# Reading a Binder Interface on uL13, One Replacement at a Time

The surface to cover here is a mostly helical patch studded with positive charge. Arginine and lysine side chains ring a smaller area of glycine, serine, alanine, tyrosine and methionine, where greasy side chains can settle. A binder has to satisfy both characters at once. The target is large ribosomal subunit protein uL13 from the Patescibacteria group, a component of the ribosome's large subunit, and the binder is a minibinder built mainly from helices.

Every structure and every outcome below is computed; none is a laboratory measurement.

Target sequence: MANSMKNVTIDATGRTLGRIASEAAYILMGKNEPDYQPNIAGKTIVTITNASKIKVTEKKLTQKMYERYSGYPGGLKFLSLKEVVARKGFSEALRLAVYGMLPANKLRPLRMKRLKISE

Starting binder sequence: MRRLRRRLRRLERQMDDLEYYEFFFMVFFVRGPEEGLEYARRYKLANGFDLGPDEPITVETFFRLLDQFEERIDRLDRQYVRTRRQLRRLQ

A model of the two together, with the target as the first chain:
Amino acid sequence: MANSMKNVTIDATGRTLGRIASEAAYILMGKNEPDYQPNIAGKTIVTITNASKIKVTEKKLTQKMYERYSGYPGGLKFLSLKEVVARKGFSEALRLAVYGMLPANKLRPLRMKRLKISE
Amino acid sequence: MRRLRRRLRRLERQMDDLEYYEFFFMVFFVRGPEEGLEYARRYKLANGFDLGPDEPITVETFFRLLDQFEERIDRLDRQYVRTRRQLRRLQ
Repeated sequence: MANSMKNVTIDATGRTLGRIASEAAYILMGKNEPDYQPNIAGKTIVTITNASKIKVTEKKLTQKMYERYSGYPGGLKFLSLKEVVARKGFSEALRLAVYGMLPANKLRPLRMKRLKISE
Repeated sequence: MRRLRRRLRRLERQMDDLEYYEFFFMVFFVRGPEEGLEYARRYKLANGFDLGPDEPITVETFFRLLDQFEERIDRLDRQYVRTRRQLRRLQ
């Protein structure tokens, strides 16, 4: 329930997208809790702060691409990371990264609702 | 000129390889060992991960390995930027 929800904060400063997204996804799934069950959405709210201060290489900024159907590193990409950041900021880049880390099942939308990101 | 372009391509491949290994470790951690192993088999990443047959990835081990990958990628990126600047000066 909302009154019993835990809140975990992740400082994005100096960390890469993958590093932050992996930690956020792990916590959103509830894997950090001893009562973890794979069929339960979880109850922890994950807040990522300082999203604009992530560490990104110049190569990744211009060459990493985003697509709707990629489950593979280096797969088909439609928007560069630079374009995603220009359109909707680093918070959107992080949101996309966390989305890709979470299992593609019925729980993913519920888990994404517990993700909060501030620049 | 040809030597610098070859070096740039080699650095790109090295960085791409490390990113693939990093993604495998992230999949291993978040989704589970079985999905991670299946992903690695599909993309031939198994050579880069010597975790033992049944060794589970702990939270501490995962982040330690991830930090190592990021550090190596950072070193390659600095070389990549330097090499690209050298190539641009010759053009």

Two binder helices do most of the work in the starting model. On helix 1, D16 forms a salt bridge with the target's K59, while M26, F29 and V30 cover G18, S22, A25, Y26 and M101. At the end of that helix, R31 hydrogen-bonds to the backbone of G100 and M101. On helix 3, D67 pairs with the target's R19, D74 with K55, and R84 with E58.

Each variant is compared with the running best, which at first is the starting design. A variant that is predicted to do better becomes the new running best; otherwise the running best stays.

## Y to P at position 80

Y80 sits on binder helix 3, with its ring against the target's K59. What happens to predicted binding when proline takes its place?

Predicted affinity decreases sharply, and the running best stays. The modelled complex has no reliable pose, so new contacts cannot be read. Proline lacks the aromatic ring and fits poorly within a helix, which probably explains the loss.

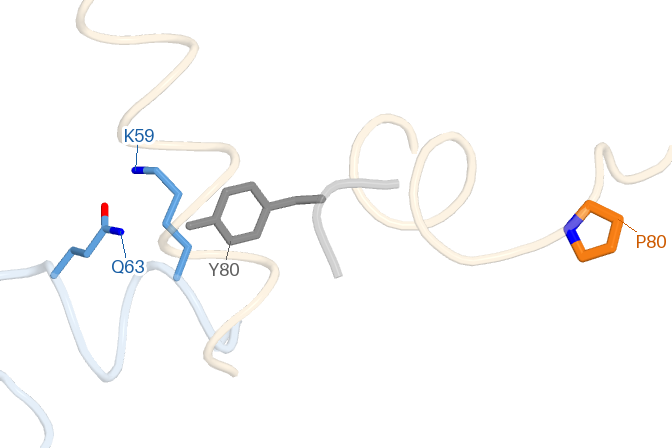
Close-up of Y80P laid onto the earlier design's pose, with the old side chain gray, the new one orange and target residues K59 and Q63 blue. Throughout, dashed lines are the polar contacts of just the one model drawn; the description keeps to bonds found in a majority of the models.

## F to Q at position 29

F29, on helix 1, covers the target's Y26, and its backbone hydrogen-bonds to K31. How does glutamine fare there?

The variant underperforms in silico, so the replacement is dropped. Its placement on the target is too uncertain to list contacts. A likely reason is that polar glutamine is a poor substitute for an aromatic ring beside Y26.

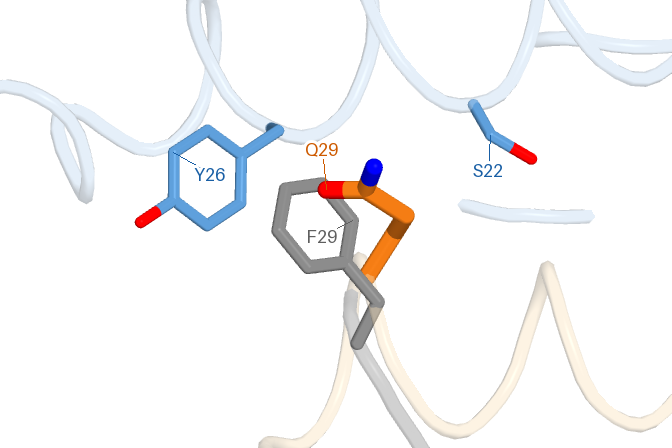
Close-up of F29Q, with target residues S22 and Y26.

## L to M at position 65

L65 is on helix 3 but has no lasting contact with the target. Does methionine, another hydrophobic residue, change anything?

Predicted binding is improved, and M65 is carried forward. The new side chain does not reach the target steadily either, so the contacts do not explain the gain.

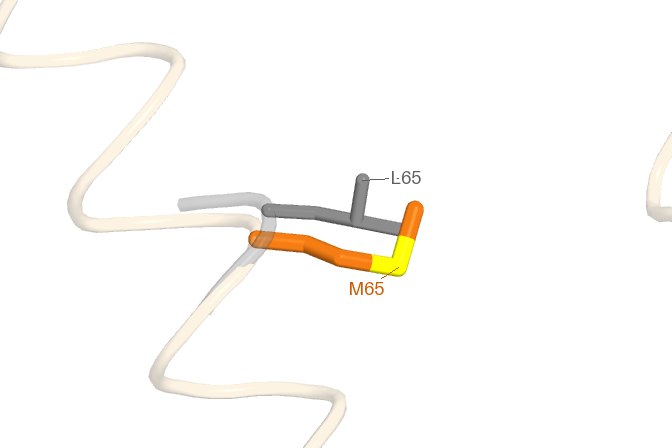
Close-up of L65M, where no target residue is close enough to be drawn.

## D to E at position 67

D67, on helix 3, holds a salt bridge with the target's R19. Glutamate keeps the negative charge on a longer side chain. Is that an equal exchange?

The replacement is computed to be strongly unfavorable, and D67 remains. No dependable pose emerges, so the fate of the salt bridge is unknown. Since the charge is unchanged, the extra length is the likelier problem.

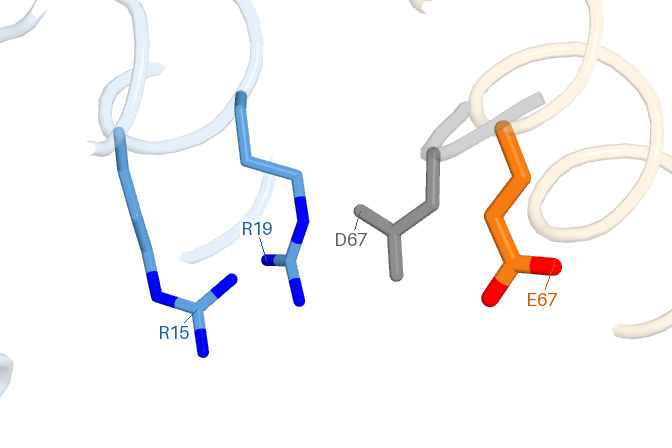
Close-up of D67E laid onto the earlier design's pose, with target residues R15 and R19.

## F to D at position 63

One turn before D67, F63 lies against the target's R19 and E23. What does trading this large aromatic ring for a small acid do?

Predicted affinity increases by a wide margin, and D63 joins the running best. It forms a salt bridge with R19, and its backbone hydrogen-bonds to the same residue. The binder's E70 gains a salt bridge with R19 too, while F29 loses its backbone hydrogen bond to K31. The likely benefit is negative charge placed against a positive arginine.

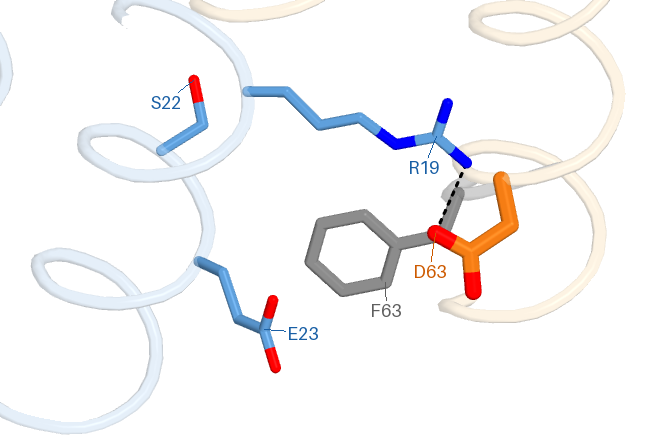
Close-up of F63D, with target residues R19, S22 and E23.

## M to L at position 26

M26, on helix 1, rests on the target's G18 and S22. Leucine is also hydrophobic, but branched. Does the surface accept it?

Predicted binding is greatly reduced, and M26 stays. The model gives no trustworthy pose, so its contacts offer no explanation. The difference in side-chain shape may matter, since both residues are greasy.

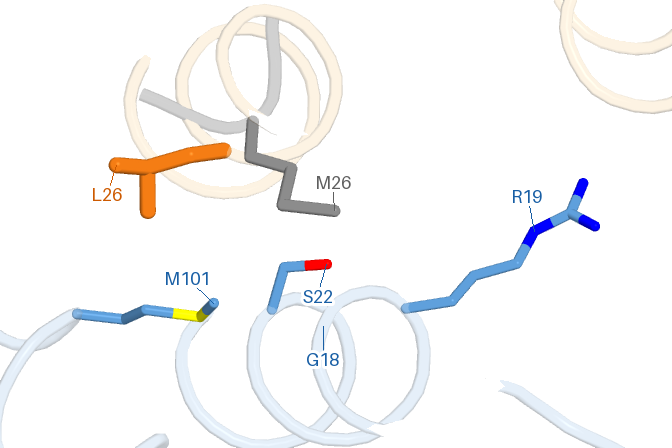
Close-up of M26L, with target residues G18, R19, S22 and M101.

## M to L at position 26 and P to E at position 56

Here the same leucine arrives with a second replacement. M26 covers G18 and S22; P56 lies in a binder loop away from the target. How does the pair do?

It falls far short of the running best in silico, and neither replacement is kept. L26 does pack on G18, S22 and M101, and E56 touches nothing steadily. Elsewhere, V59 loses Y26 and F62 loses S22. Those losses may contribute, but the pair cannot show which replacement causes them.

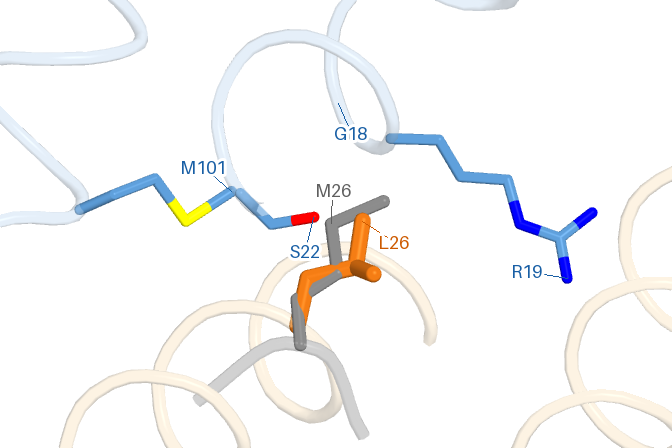
Close-up of M26L in the variant that also carries P56E, with target residues G18, R19, S22 and M101.

## Y to F at position 20 and V to L at position 30

Both positions are on helix 1. Y20 packs on the target's R68; V30 packs on S22, A25 and M101, and its backbone hydrogen-bonds to K31. What follows from removing a hydroxyl at one and enlarging the side chain at the other?

Predicted affinity decreases markedly, so both original residues stay. F20 no longer holds R68. L30 keeps S22, M101 and the backbone bond, but exchanges A25 for Y26. The lost R68 contact is one plausible cost, though the two replacements are not separated.

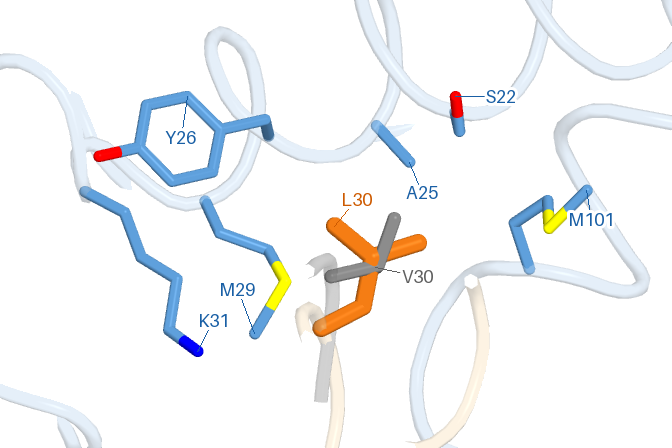
Close-up of V30L in the variant that also carries Y20F, with target residues S22, A25, Y26, M29, K31 and M101.

## I to L at position 73 and Y to Q at position 80

On helix 3, I73 only grazes the target's T57, while Y80 packs on K59. What happens when leucine and glutamine replace them together?

The variant is computed to be highly unfavorable, and the running best is unchanged. No reliable pose is available. Losing the aromatic ring at position 80 may well hurt, but the part played by L73 remains open.

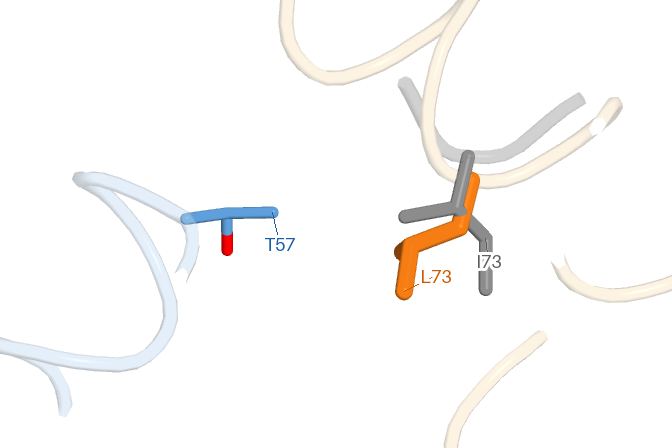
Close-up of I73L from the variant that also carries Y80Q, laid onto the earlier design's pose, with target residue T57.

## Y to F at position 43 and V to L at position 59

Y43, on helix 2, makes no lasting target contact. V59, on helix 3, packs on the target's Y26. How does this pair of modest changes score?

Predicted binding is heavily reduced, and neither change is adopted. F43 still touches nothing steadily, and L59 makes only slight contact with Y26. That weakened packing may be part of the reason, although Y43F could also contribute.

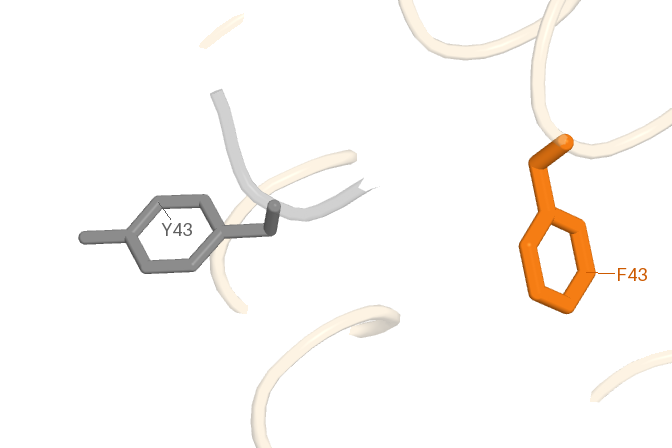
Close-up of Y43F in the variant that also carries V59L, with the old binder laid onto the new pose and no target residue close enough to be drawn.

## D to F at position 77

D77, on helix 3, packs on the target's T57. What does a large, uncharged aromatic ring do in its place?

The variant underperforms by a large margin in silico, so D77 remains. F77 packs on E58 and K59, but E12 loses its packing on K59, and E70 loses its salt bridge with R19. A bulky, greasy group probably suits this polar, charged neighborhood badly.

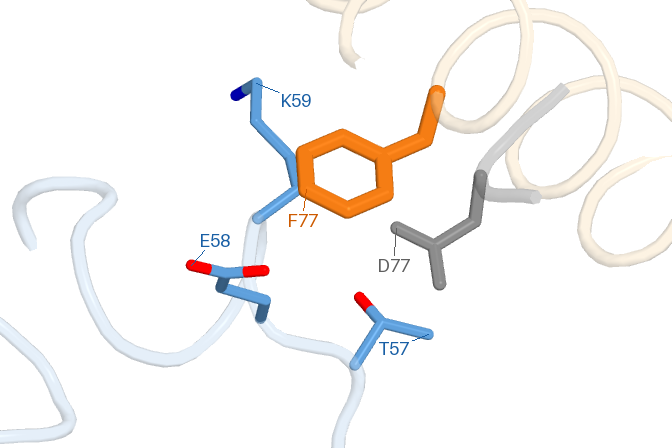
Close-up of D77F, with target residues T57, E58 and K59.

## F to K at position 29 and V to I at position 30

These neighbors share helix 1. F29 packs on the target's S22 and Y26; V30 covers S22, A25 and M101, with a backbone hydrogen bond to K31. What do lysine and isoleucine do there?

Predicted affinity drops steeply, and the pair is rejected. K29 comes only marginally near K31, another positive residue. I30 packs on S22, A25 and Y26 and keeps its backbone bond. Replacing an aromatic ring with a charged chain is a likely cost, but the effect of I30 is not isolated.

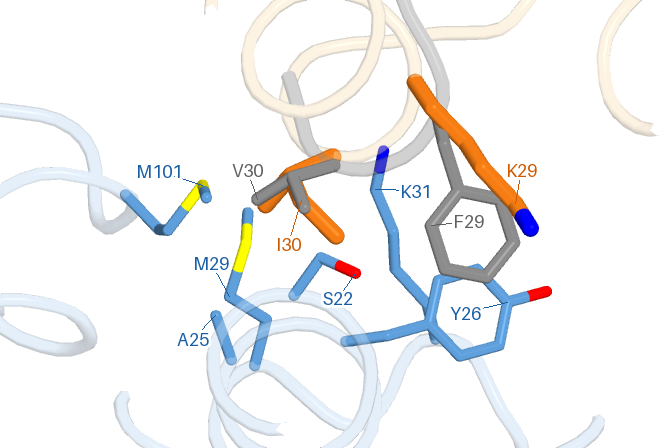
Close-up of V30I and F29K, with target residues S22, A25, Y26, M29, K31 and M101.

## P to D at position 33

P33 sits in the loop after helix 1, without a steady target contact. What does aspartate change?

The replacement is computed to be favorable, and D33 is carried forward. It touches nothing steadily itself. Elsewhere the changes are mixed: D77 hydrogen-bonds to the backbone of K59 and Y80 packs on E58, but V30 loses M101, and R31 lies near the like-charged R108. The contacts give no clear reason for the gain.

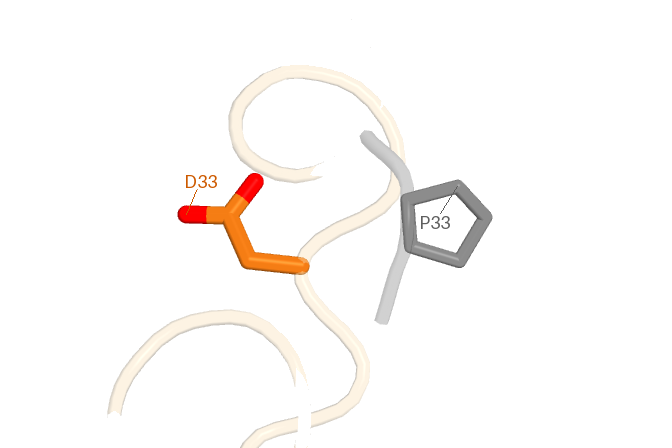
Close-up of P33D, with the old binder laid onto the new pose and no target residue close enough to be drawn.

## D to E at position 77 and R to E at position 84

In the running best, D77 packs on T57 and E58 and its side chain hydrogen-bonds to the backbone of E58 and K59. R84 forms a salt bridge with E58 and packs on T62. What happens when both become glutamate?

Predicted binding is reduced, so D77 and R84 stay. E77 retains only T57, and E84 has no steady contact. Losing the opposite-charge pairing with E58 is a plausible cost, but the two replacements cannot be ranked.

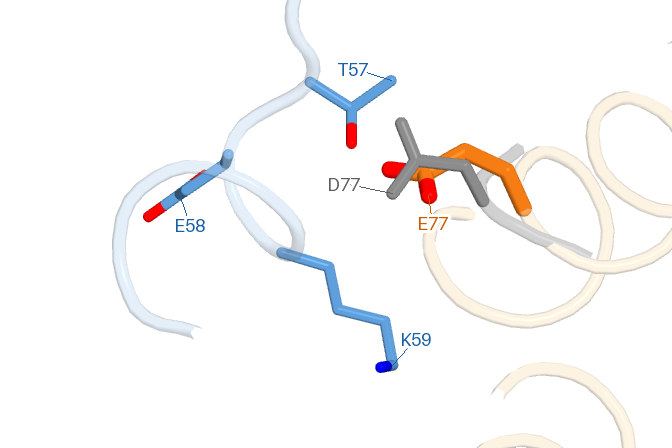
Close-up of D77E in the variant that also carries R84E, with target residues T57, E58 and K59.

## M to L at position 26, on the updated design

The running best now includes M65, D63 and D33, and its M26 covers G18, S22 and M101. Does leucine behave differently in this setting?

It is computed to be unfavorable, and M26 is retained. L26 reaches the same three target residues, yet F29 and V59 both lose their packing on Y26. A difference in shape may disturb these neighbors, though the direct contacts do not explain the drop.

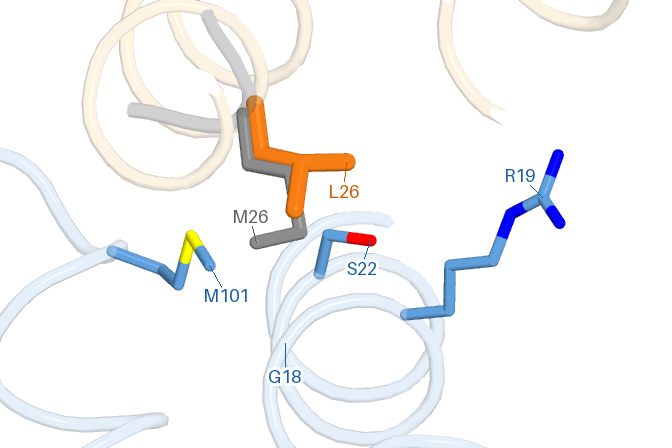
Close-up of M26L on the updated design, with target residues G18, R19, S22 and M101.

## Y to N at position 80

Y80 now packs on the target's E58 and K59 and hydrogen-bonds to T62. Is a small polar residue enough here?

The variant falls below the running best in silico, and Y80 stays. N80 makes no steady contact, and D77 loses its hydrogen bonds to the backbone of E58 and K59. The likely reason is the loss of tyrosine's large aromatic surface.

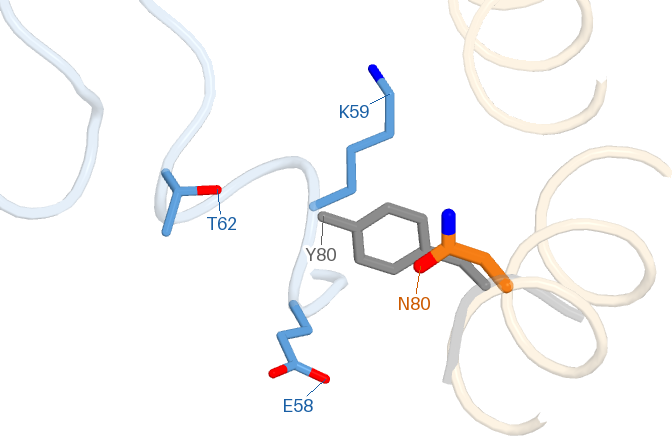
Close-up of Y80N, with target residues E58, K59 and T62.

## M to S at position 1 and F to D at position 23

M1, at the flexible start of the binder, touches nothing steadily. F23, on helix 1, packs on the target's M101. What happens when serine and aspartate replace them?

Predicted affinity increases, and both replacements enter the running best. Neither new residue has a steady contact. E12 gains a hydrogen bond to Q63 and E70 packs on T16, while E19 loses its salt bridge with K59 and D77 its bonds to the backbone. These mixed changes do not explain the gain, nor do they show which replacement matters.

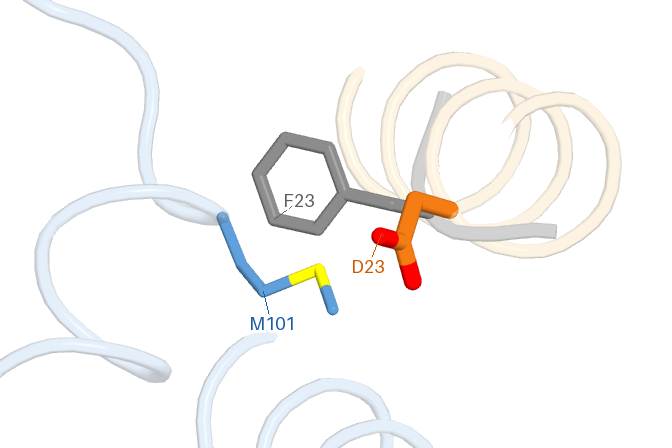
Close-up of F23D in the variant that also carries M1S, with target residue M101.

## M to I at position 15 and R to K at position 84

M15, on helix 1, packs on the target's K59. R84, on helix 3, now lies only at the edge of E58. How do isoleucine and lysine compare?

Predicted binding is reduced, and the running best stands. I15 still packs on K59, while K84 has no steady contact. M26 and E70 gain packing on R19, so the contacts do not clearly account for the drop, and the pair leaves the blame unassigned.

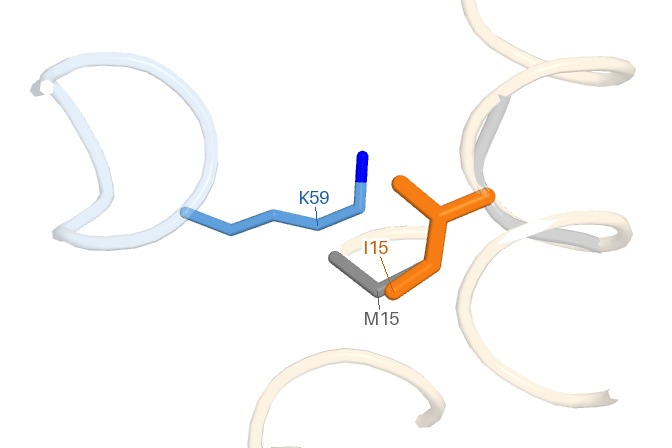
Close-up of M15I in the variant that also carries R84K, with target residue K59.

## The overall best design

The best design carries M1S, F23D, P33D, F63D and L65M. It far outperforms the starting design in silico, and its interface is modelled with confidence.

Overall best binder sequence: SRRLRRRLRRLERQMDDLEYYEDFFMVFFVRGDEEGLEYARRYKLANGFDLGPDEPITVETFDRMLDQFEERIDRLDRQYVRTRRQLRRLQ

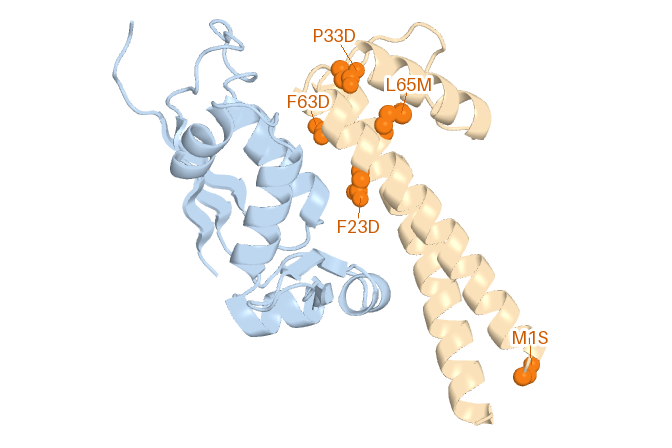
The whole final complex, with the target pale blue, the binder pale orange and the side chains that differ from the start shown as orange spheres.

## What this target wants from a binder

The predictions favor acids facing the target's positive residues. D63, D67 and E70 gather around R19, D16 pairs with K59, and D74 pairs with K55. F63D is the clearest lesson, because that replacement was tried alone. Yet charge is not enough: at position 67, the longer glutamate is predicted to be much worse than aspartate.

The patch around G18, S22, A25, Y26 and M101 calls for fitted hydrophobic side chains: M26, F29, V30 and V59. Leucine loses at position 26 in every setting tried, and polar or charged residues lose at 29. Larger side chains at 30 and 59 also accompany losses, but only in combined variants.

Near K59, the predictions favor an aromatic Y80; proline and asparagine fail there alone, and glutamine fails alongside another change. D77 suits the polar edge by T57, where phenylalanine is unfavorable and glutamate is doubtful. R31 is worth keeping for its hydrogen bonds to the backbone of G100, M101 and L102, though it was never varied.

Finally, positions without direct contacts still deserve testing. L65M and P33D are each predicted to help for reasons the contacts do not reveal, and the same holds for M1S and F23D as a pair.